Sequence changes in a nanobody directed at a hemerythrin-like protein

The target was a hemerythrin-like domain-containing protein from Burkholderiales. The site comprised its N-terminal tip and helical surfaces near both ends of the chain. Every structure was computed and every statement about binding was inferred from those models, with nothing measured.

Target sequence: MDISRFMDHHVDILHSIREMRDHSKAGVAEHAGEISRAIMKLRSKVSLHLATENKVMYPAIYALQDPEITKLAHGFQDEMDGLARAFDGFCRRWRQARAVAEDPEGFRNDANTVIKALHQRIQRENMHFYPRLIQAA

Starting nanobody (VHH) sequence: EVQLVESGGGLVQAGGSLRLSCAASGSISSALLVGWYRQAPGKQRVVVASILGEDDPAYSNSVKGRFTISRDNAKNTVYLQMNSLKPEDTAVYYCWLIFRSSTFYWGQGTQVTVSS

A model of the two together, with the target as the first chain:
Amino acid sequence: MDISRFMDHHVDILHSIREMRDHSKAGVAEHAGEISRAIMKLRSKVSLHLATENKVMYPAIYALQDPEITKLAHGFQDEMDGLARAFDGFCRRWRQARAVAEDPEGFRNDANTVIKALHQRIQRENMHFYPRLIQAA
Amino acid sequence: EVQLVESGGGLVQAGGSLRLSCAASGSISSALLVGWYRQAPGKQRVVVASILGEDDPAYSNSVKGRFTISRDNAKNTVYLQMNSLKPEDTAVYYCWLIFRSSTFYWGQGTQVTVSS
């Protein structure tokens, strides 16, 4: 199984997070159109990444029948449900430029919670999950 | 095949600083993930810090705010700046790289000893 593919997805996701953050720094209301478009790009990348993890990565891990790797994978997989729901809610709230432009501070506060959690999850996978999977192969 | 050689370890007083270097025998520009882990005597190794891609560093909670990881692709070197060292930081420190081929490399380690 090629774990570097999933790390490449992370690089793409991080680029989209940076794009959204750069527009926010330049002025949320002034760049509401760019922000809503960046959110939809991010949603597409995250959705593809999660689908690929669920259909390819996790089944391959469980097929190894390794108790320690399986326990680690269950922990990461279980935690993801809450994050995925929070991220979907974020995307629904802010997908329209009008919504972003009308409540710039609400957007900033929500992004500082939800997008930060997504970024931290990606970092935990890179530090603590994917290296263990590569070493077990 | 890439060989990694860590250096910069040694004995230091608590509160002091050290800078670790990890020299690679080949190019690291295509490395997706670079990092440091440490292993204290009788304990399991733990990840200390990593960089995904060029500039997304992450740190364990025990070192956040005190340690800084960096990479210099021109010199094929990864660094770990360690400030405000504590006795619990005493360990052998290993650098590691993961390339796009999913190939994992690590070095032989460098000893860091922090005295009270």

Residues were numbered sequentially along each chain, not by an antibody scheme. In the starting model, the binder's CDR1 lay over target M7, CDR2 reached from the first helix to target H119, Q123 and M127, and CDR3 covered the N-terminus and target P131 to Q135. A script chose the changes and applied them to the parent sequence, meaning the best design up to that point.

When L32S and D56I were applied to the binder, predicted binding went down. Binder L32 had rested against target S4, M7 and D8, whereas serine only grazed M7. Binder D56 had packed against target L14 and H119 and hydrogen-bonded to H119 and Q123; isoleucine instead lay against V11, L14 and H15, without those bonds. New contacts from binder L52 to target M7 and binder D55 to target H15 apparently did not compensate.

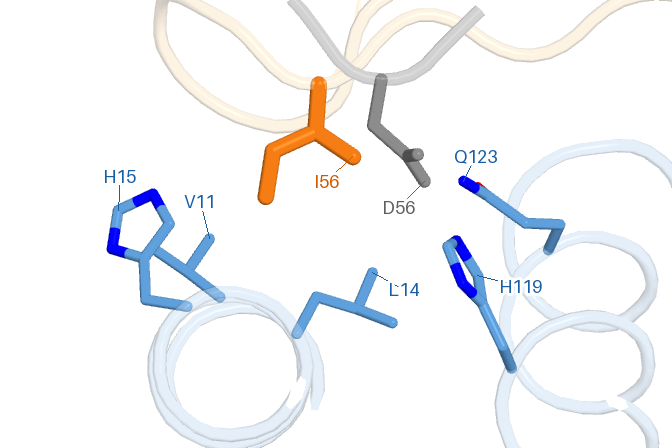
D56I near target V11, L14, H15, H119 and Q123, with the old side chain gray, the new one orange and target residues blue. Throughout, dashed lines are the polar contacts of just the one model drawn; some don't hold up in repeat predictions, and the text doesn't count them.

Swapped into the parent sequence, L33F and S50P severely impaired predicted binding. Binder L33 had sat against target M7 and N126, and binder S50 had brushed target M127. The variant could not be placed reliably. A larger ring may have crowded the interface, or proline may have distorted the start of CDR2.

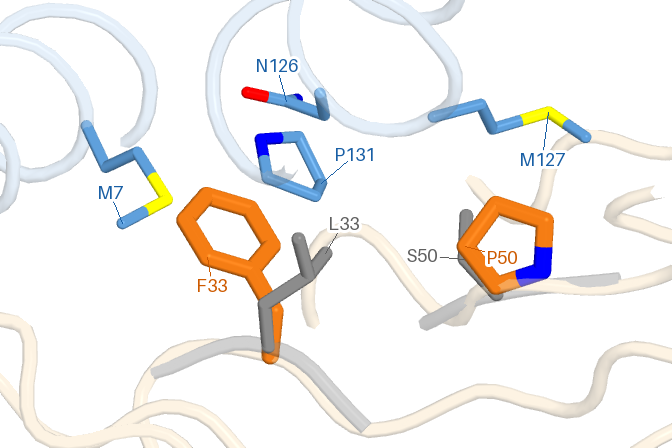
L33F and S50P, overlaid on the parent pose, with target M7, N126, M127 and P131.

Introducing D56A gave a steep decline in predicted binding and no dependable model of the complex. Alanine could not supply the side-chain hydrogen bonds to target H119 and Q123 and offered less surface to L14, which suggested that these contacts helped to anchor CDR2.

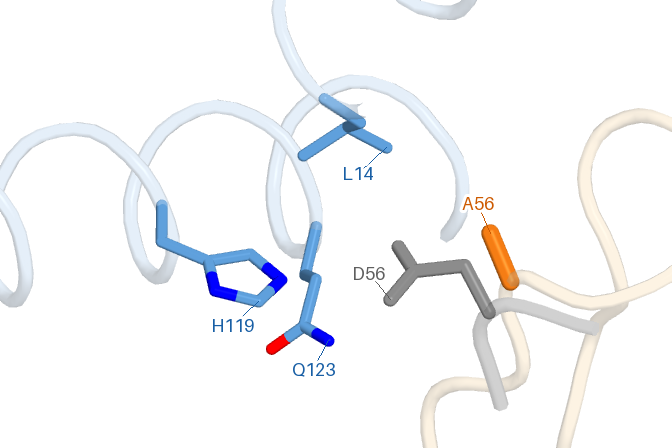
D56A with target L14, H119 and Q123.

Computed affinity following S102L turned out much lower. Binder S102 had hydrogen-bonded to target D2 and to the backbone of I3 and S4. With leucine the binding mode became uncertain, plausibly because a nonpolar side chain could not satisfy these exposed polar groups.

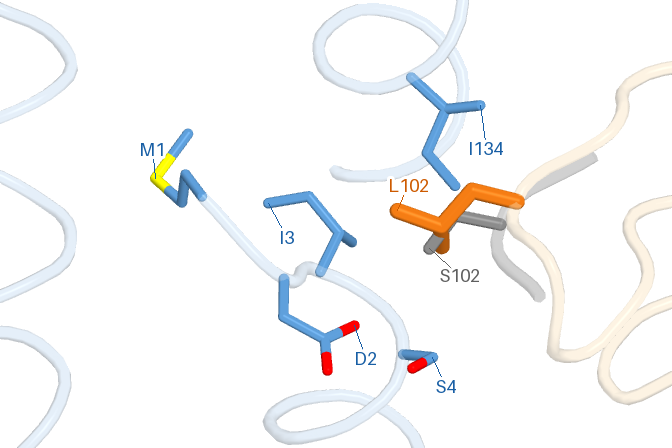
S102L with target M1, D2, I3, S4 and I134.

The variant carrying D56S and Y59F was predicted to bind far less tightly than the parent sequence. No clear arrangement emerged. Serine was perhaps too short to reproduce the aspartate's bonds to target H119 and Q123. Binder Y59 had only skimmed target M127, although a contribution from its replacement could not be excluded.

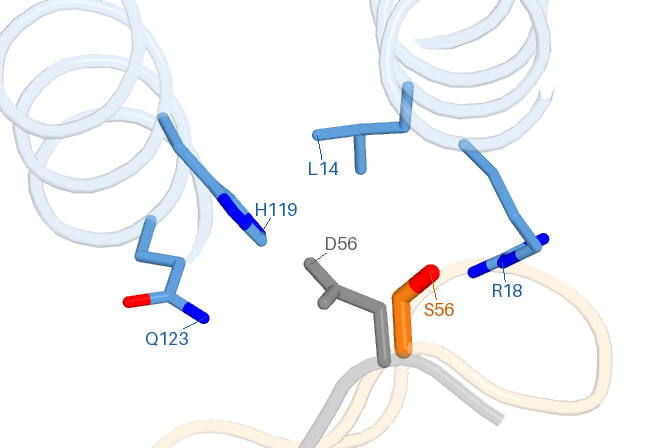
D56S with target L14, R18, H119 and Q123.

The I98Y variant's modelled affinity seemed about the same as that of the parent sequence. Binder I98 had lain against target M7, P131 and I134. Tyrosine kept M7 and I134, left P131, and reached the target's N-terminus, hydrogen-bonding to D2 and the backbone of I3 and S4. Binder W106 also met target Q135, while binder L32 lost target D8. Gains and losses appeared to cancel, and the change was not kept.

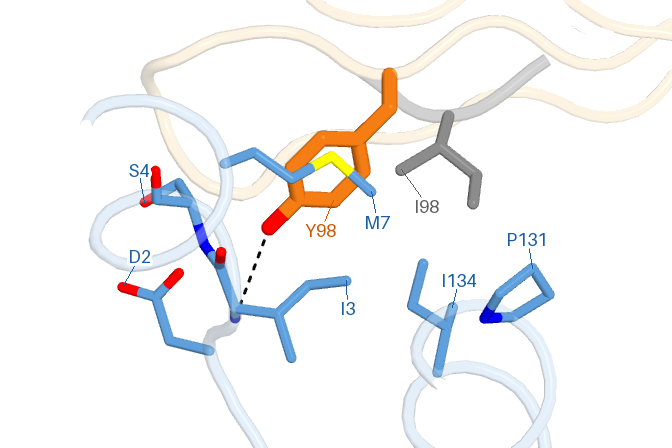
I98Y with target D2, I3, S4, M7, P131 and I134.

With L33A and Y59N applied, predicted binding fell sharply, and the binder's position was poorly defined. Alanine probably left a gap where binder L33 had met target M7 and N126, but its effect could not be separated from removal of the ring at binder position 59.

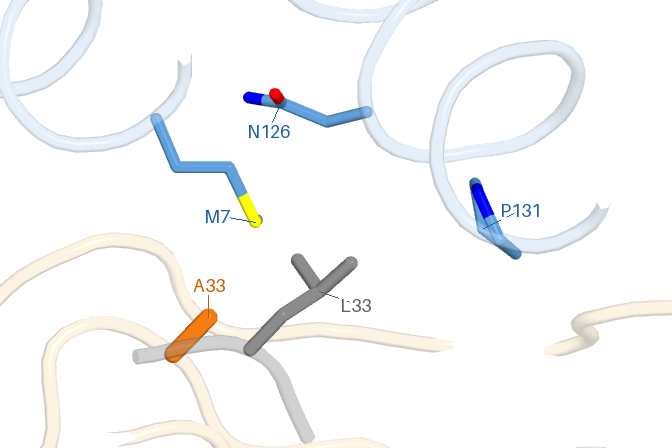
L33A with target M7, N126 and P131.

Placed in the parent sequence, W96F and S102Y greatly weakened modelled binding, leaving no trustworthy complex. Binder W96 had rested on target P131, to which phenylalanine would present less surface. Tyrosine retained a hydroxyl at position 102, but probably held it too far out to replace serine at the target's N-terminus.

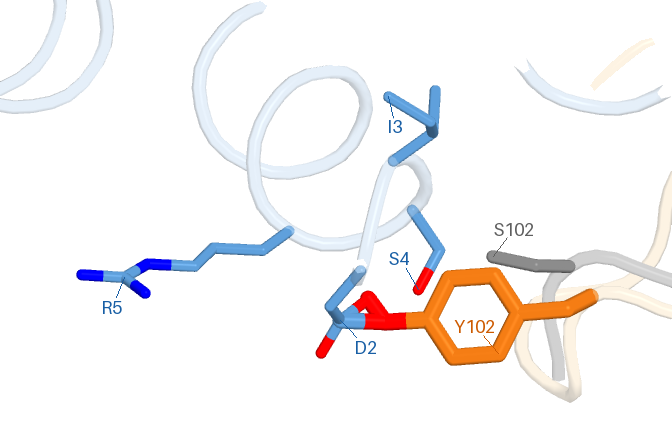
S102Y with target D2, I3, S4 and R5.

Introducing L52Y and Y59E produced a large drop in expected binding. Binder L52 had fitted among target H10, V11 and N126, where tyrosine may have been too bulky, and glutamate added a charge near target M127. Without a reliable structure for the variant, neither explanation could be checked.

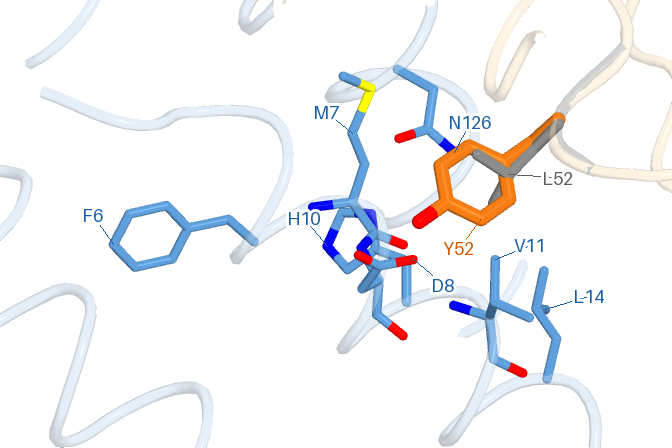
L52Y, overlaid on the parent pose, with target residues including M7, H10, V11 and N126.

Predicted affinity following D56T proved much lower, and the orientation on the target was unresolved. Threonine could form hydrogen bonds, but lacked the charge and shape of aspartate, so polarity alone seemed insufficient beside target H119 and Q123.

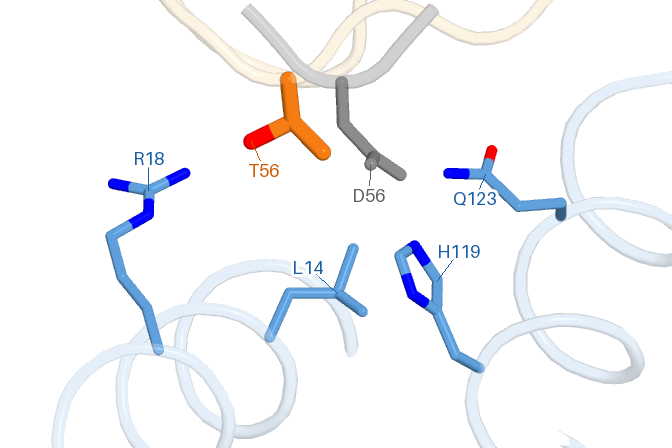
D56T with target L14, R18, H119 and Q123.

Taken together, A58V and R100Y yielded a variant expected to bind far less tightly than the parent sequence. Binder A58 had sat against target Q123 and M127, while binder R100 had made a salt bridge with target D8 and a backbone hydrogen bond to S4. No convincing complex was obtained; crowding by valine or a poor fit of tyrosine could have been responsible.

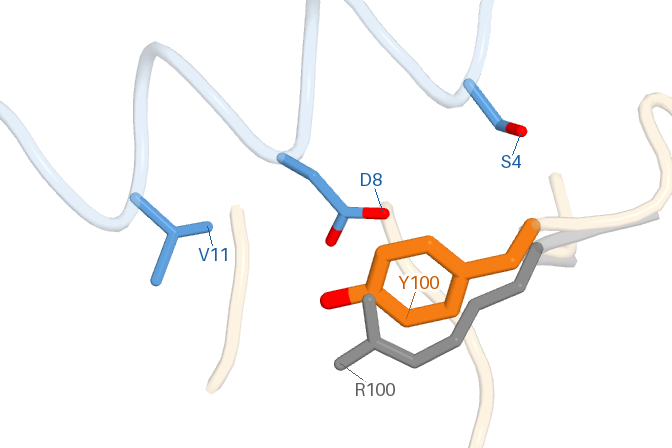
R100Y, overlaid on the parent pose, with target S4, D8 and V11.

For A58Y with F104Y, computed affinity appeared far below that of the parent sequence, and the binder had no settled placement. Tyrosine may not have fitted the space occupied by binder A58. The other change added a hydroxyl where binder F104 had lain against target I134 and Q135, which might also have been costly.

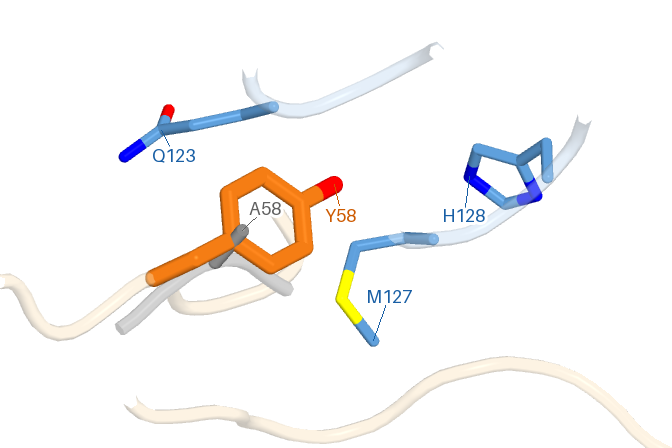
A58Y with target Q123, M127 and H128.

When G53K was applied, predicted binding went up. Glycine had made no persistent target contact, whereas lysine packed against target V11, presumably through its methylene groups. This added surface, or a less flexible CDR2, may have outweighed the lost contact between binder L32 and target D8. The variant became the parent sequence.

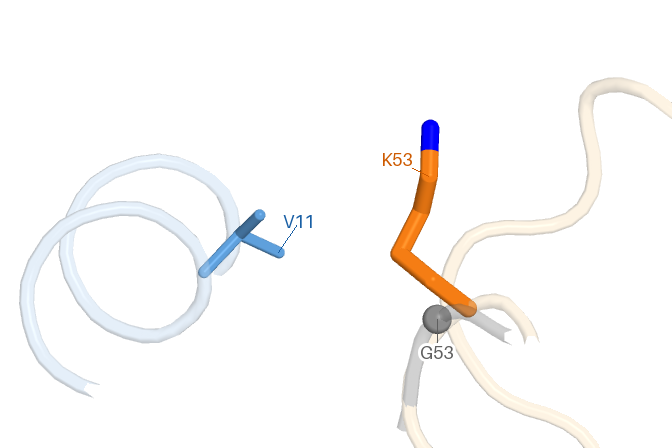
G53K with target V11.

Swapped into this new parent, D56N strongly impaired predicted binding. Asparagine stayed against target L14 but hydrogen-bonded to R18 instead of H119 and Q123. The salt bridge from binder D55 to target R18 disappeared, as did hydrogen bonds from binder R100 to target S4 and binder S102 to target D2. Because the side chain hardly changed in size, the result pointed to a need for the carboxylate itself. D56 was retained.

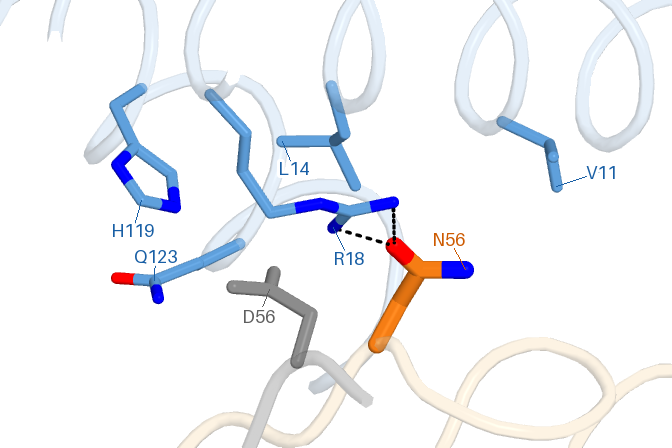
D56N with target V11, L14, R18, H119 and Q123.

Introducing R100S and S101R brought an improvement in predicted binding. Position 100 gave up its salt bridge with target D8 and only brushed S4, while position 101, previously without a steady contact, took over the backbone hydrogen bond to S4. Binder S102 gained a backbone hydrogen bond to target D2, and binder L32 regained target D8. CDR3 may therefore have been seated better, although neither change was tested alone. Both were carried forward.

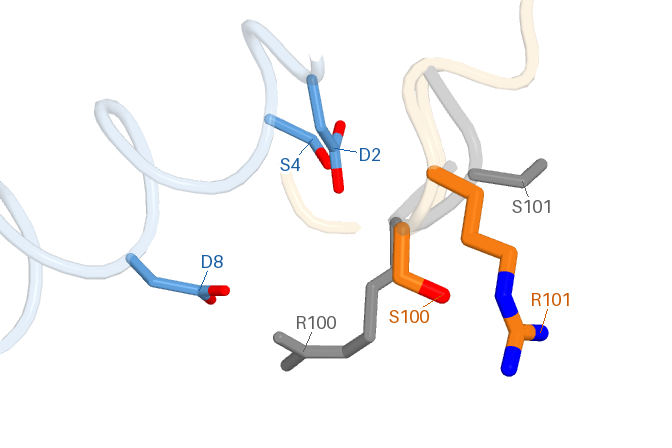
R100S and S101R with target D2, S4 and D8.

Modelled affinity following L32V and S102N turned out higher. Valine kept target M7 but relinquished S4 and D8. Asparagine preserved the bonds to the backbone of target I3 and S4, added the backbone of M1, and packed against D2 and I3 as well as I134, although some of serine's bonds to D2 and S4 were lost. Binder K53, D55 and A58 also parted from target V11, R18 and M127, respectively. A closer fit around the N-terminus may have offset these losses, but the credit belonged to the pair, and both changes entered the parent sequence.

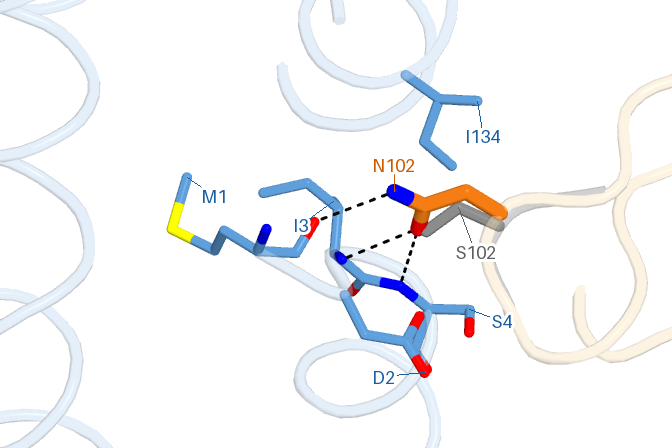
S102N with target M1, D2, I3, S4 and I134.

The variant combining R101S and F104Y was predicted to bind much less tightly than that parent, and gave no credible bound structure. Binder R101 had bonded to target S4 through its backbone, so the contacts did not explain a need for arginine. A hydroxyl beside target I134 and Q135 may have been unfavorable, consistent with the earlier F104Y pair, but that change was never isolated.

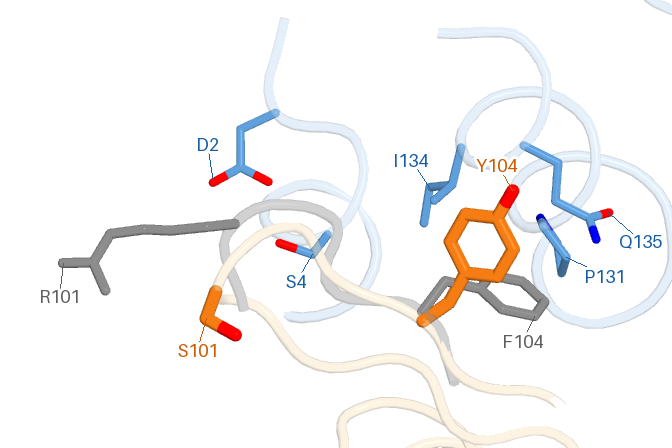
F104Y and R101S, overlaid on the parent pose, with target D2, S4, P131, I134 and Q135.

The best design overall carried L32V, G53K, R100S, S101R and S102N. Its interface was modelled with confidence, and its predicted binding far exceeded that of the starting nanobody. In this model, binder E54 lay against target V11 and formed a salt bridge with R18.

Final sequence: EVQLVESGGGLVQAGGSLRLSCAASGSISSAVLVGWYRQAPGKQRVVVASILKEDDPAYSNSVKGRFTISRDNAKNTVYLQMNSLKPEDTAVYYCWLIFSRNTFYWGQGTQVTVSS

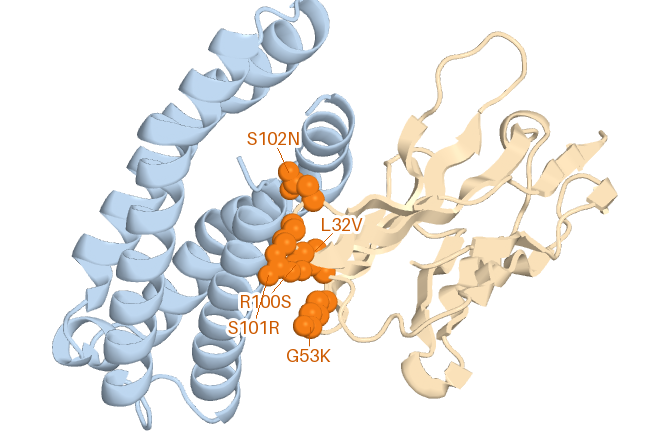
The final complex, with the target pale blue, the binder pale orange and side chains that differ from the start as orange spheres.

The predictions most clearly favored aspartate at binder position 56, facing target H119 and Q123; alanine, threonine and asparagine each fared far worse alone, and pairs containing serine or isoleucine also lost ground. At the target's N-terminus they favored a compact, hydrogen-bonding side chain at binder position 102, with asparagine best in the company of V32, and they preferred S100 with R101 to the reverse order. Lysine was favored over glycine at position 53, although its contact with target V11 did not persist.

The favored designs also kept nonpolar binder residues across the rest of the site: V32 or L32, L33 and I98 around target M7, L52 against target H10 and V11, and W96, I98 and F104 over target P131 to Q135. Tyrosine was tolerated at position 98 without predicted benefit. The models argued against replacing D56 or placing leucine at 102 and, less certainly because the changes came in pairs, against shrinking L33, enlarging A58, or introducing phenylalanine at 33 or tyrosine at 52, 100, 102 or 104.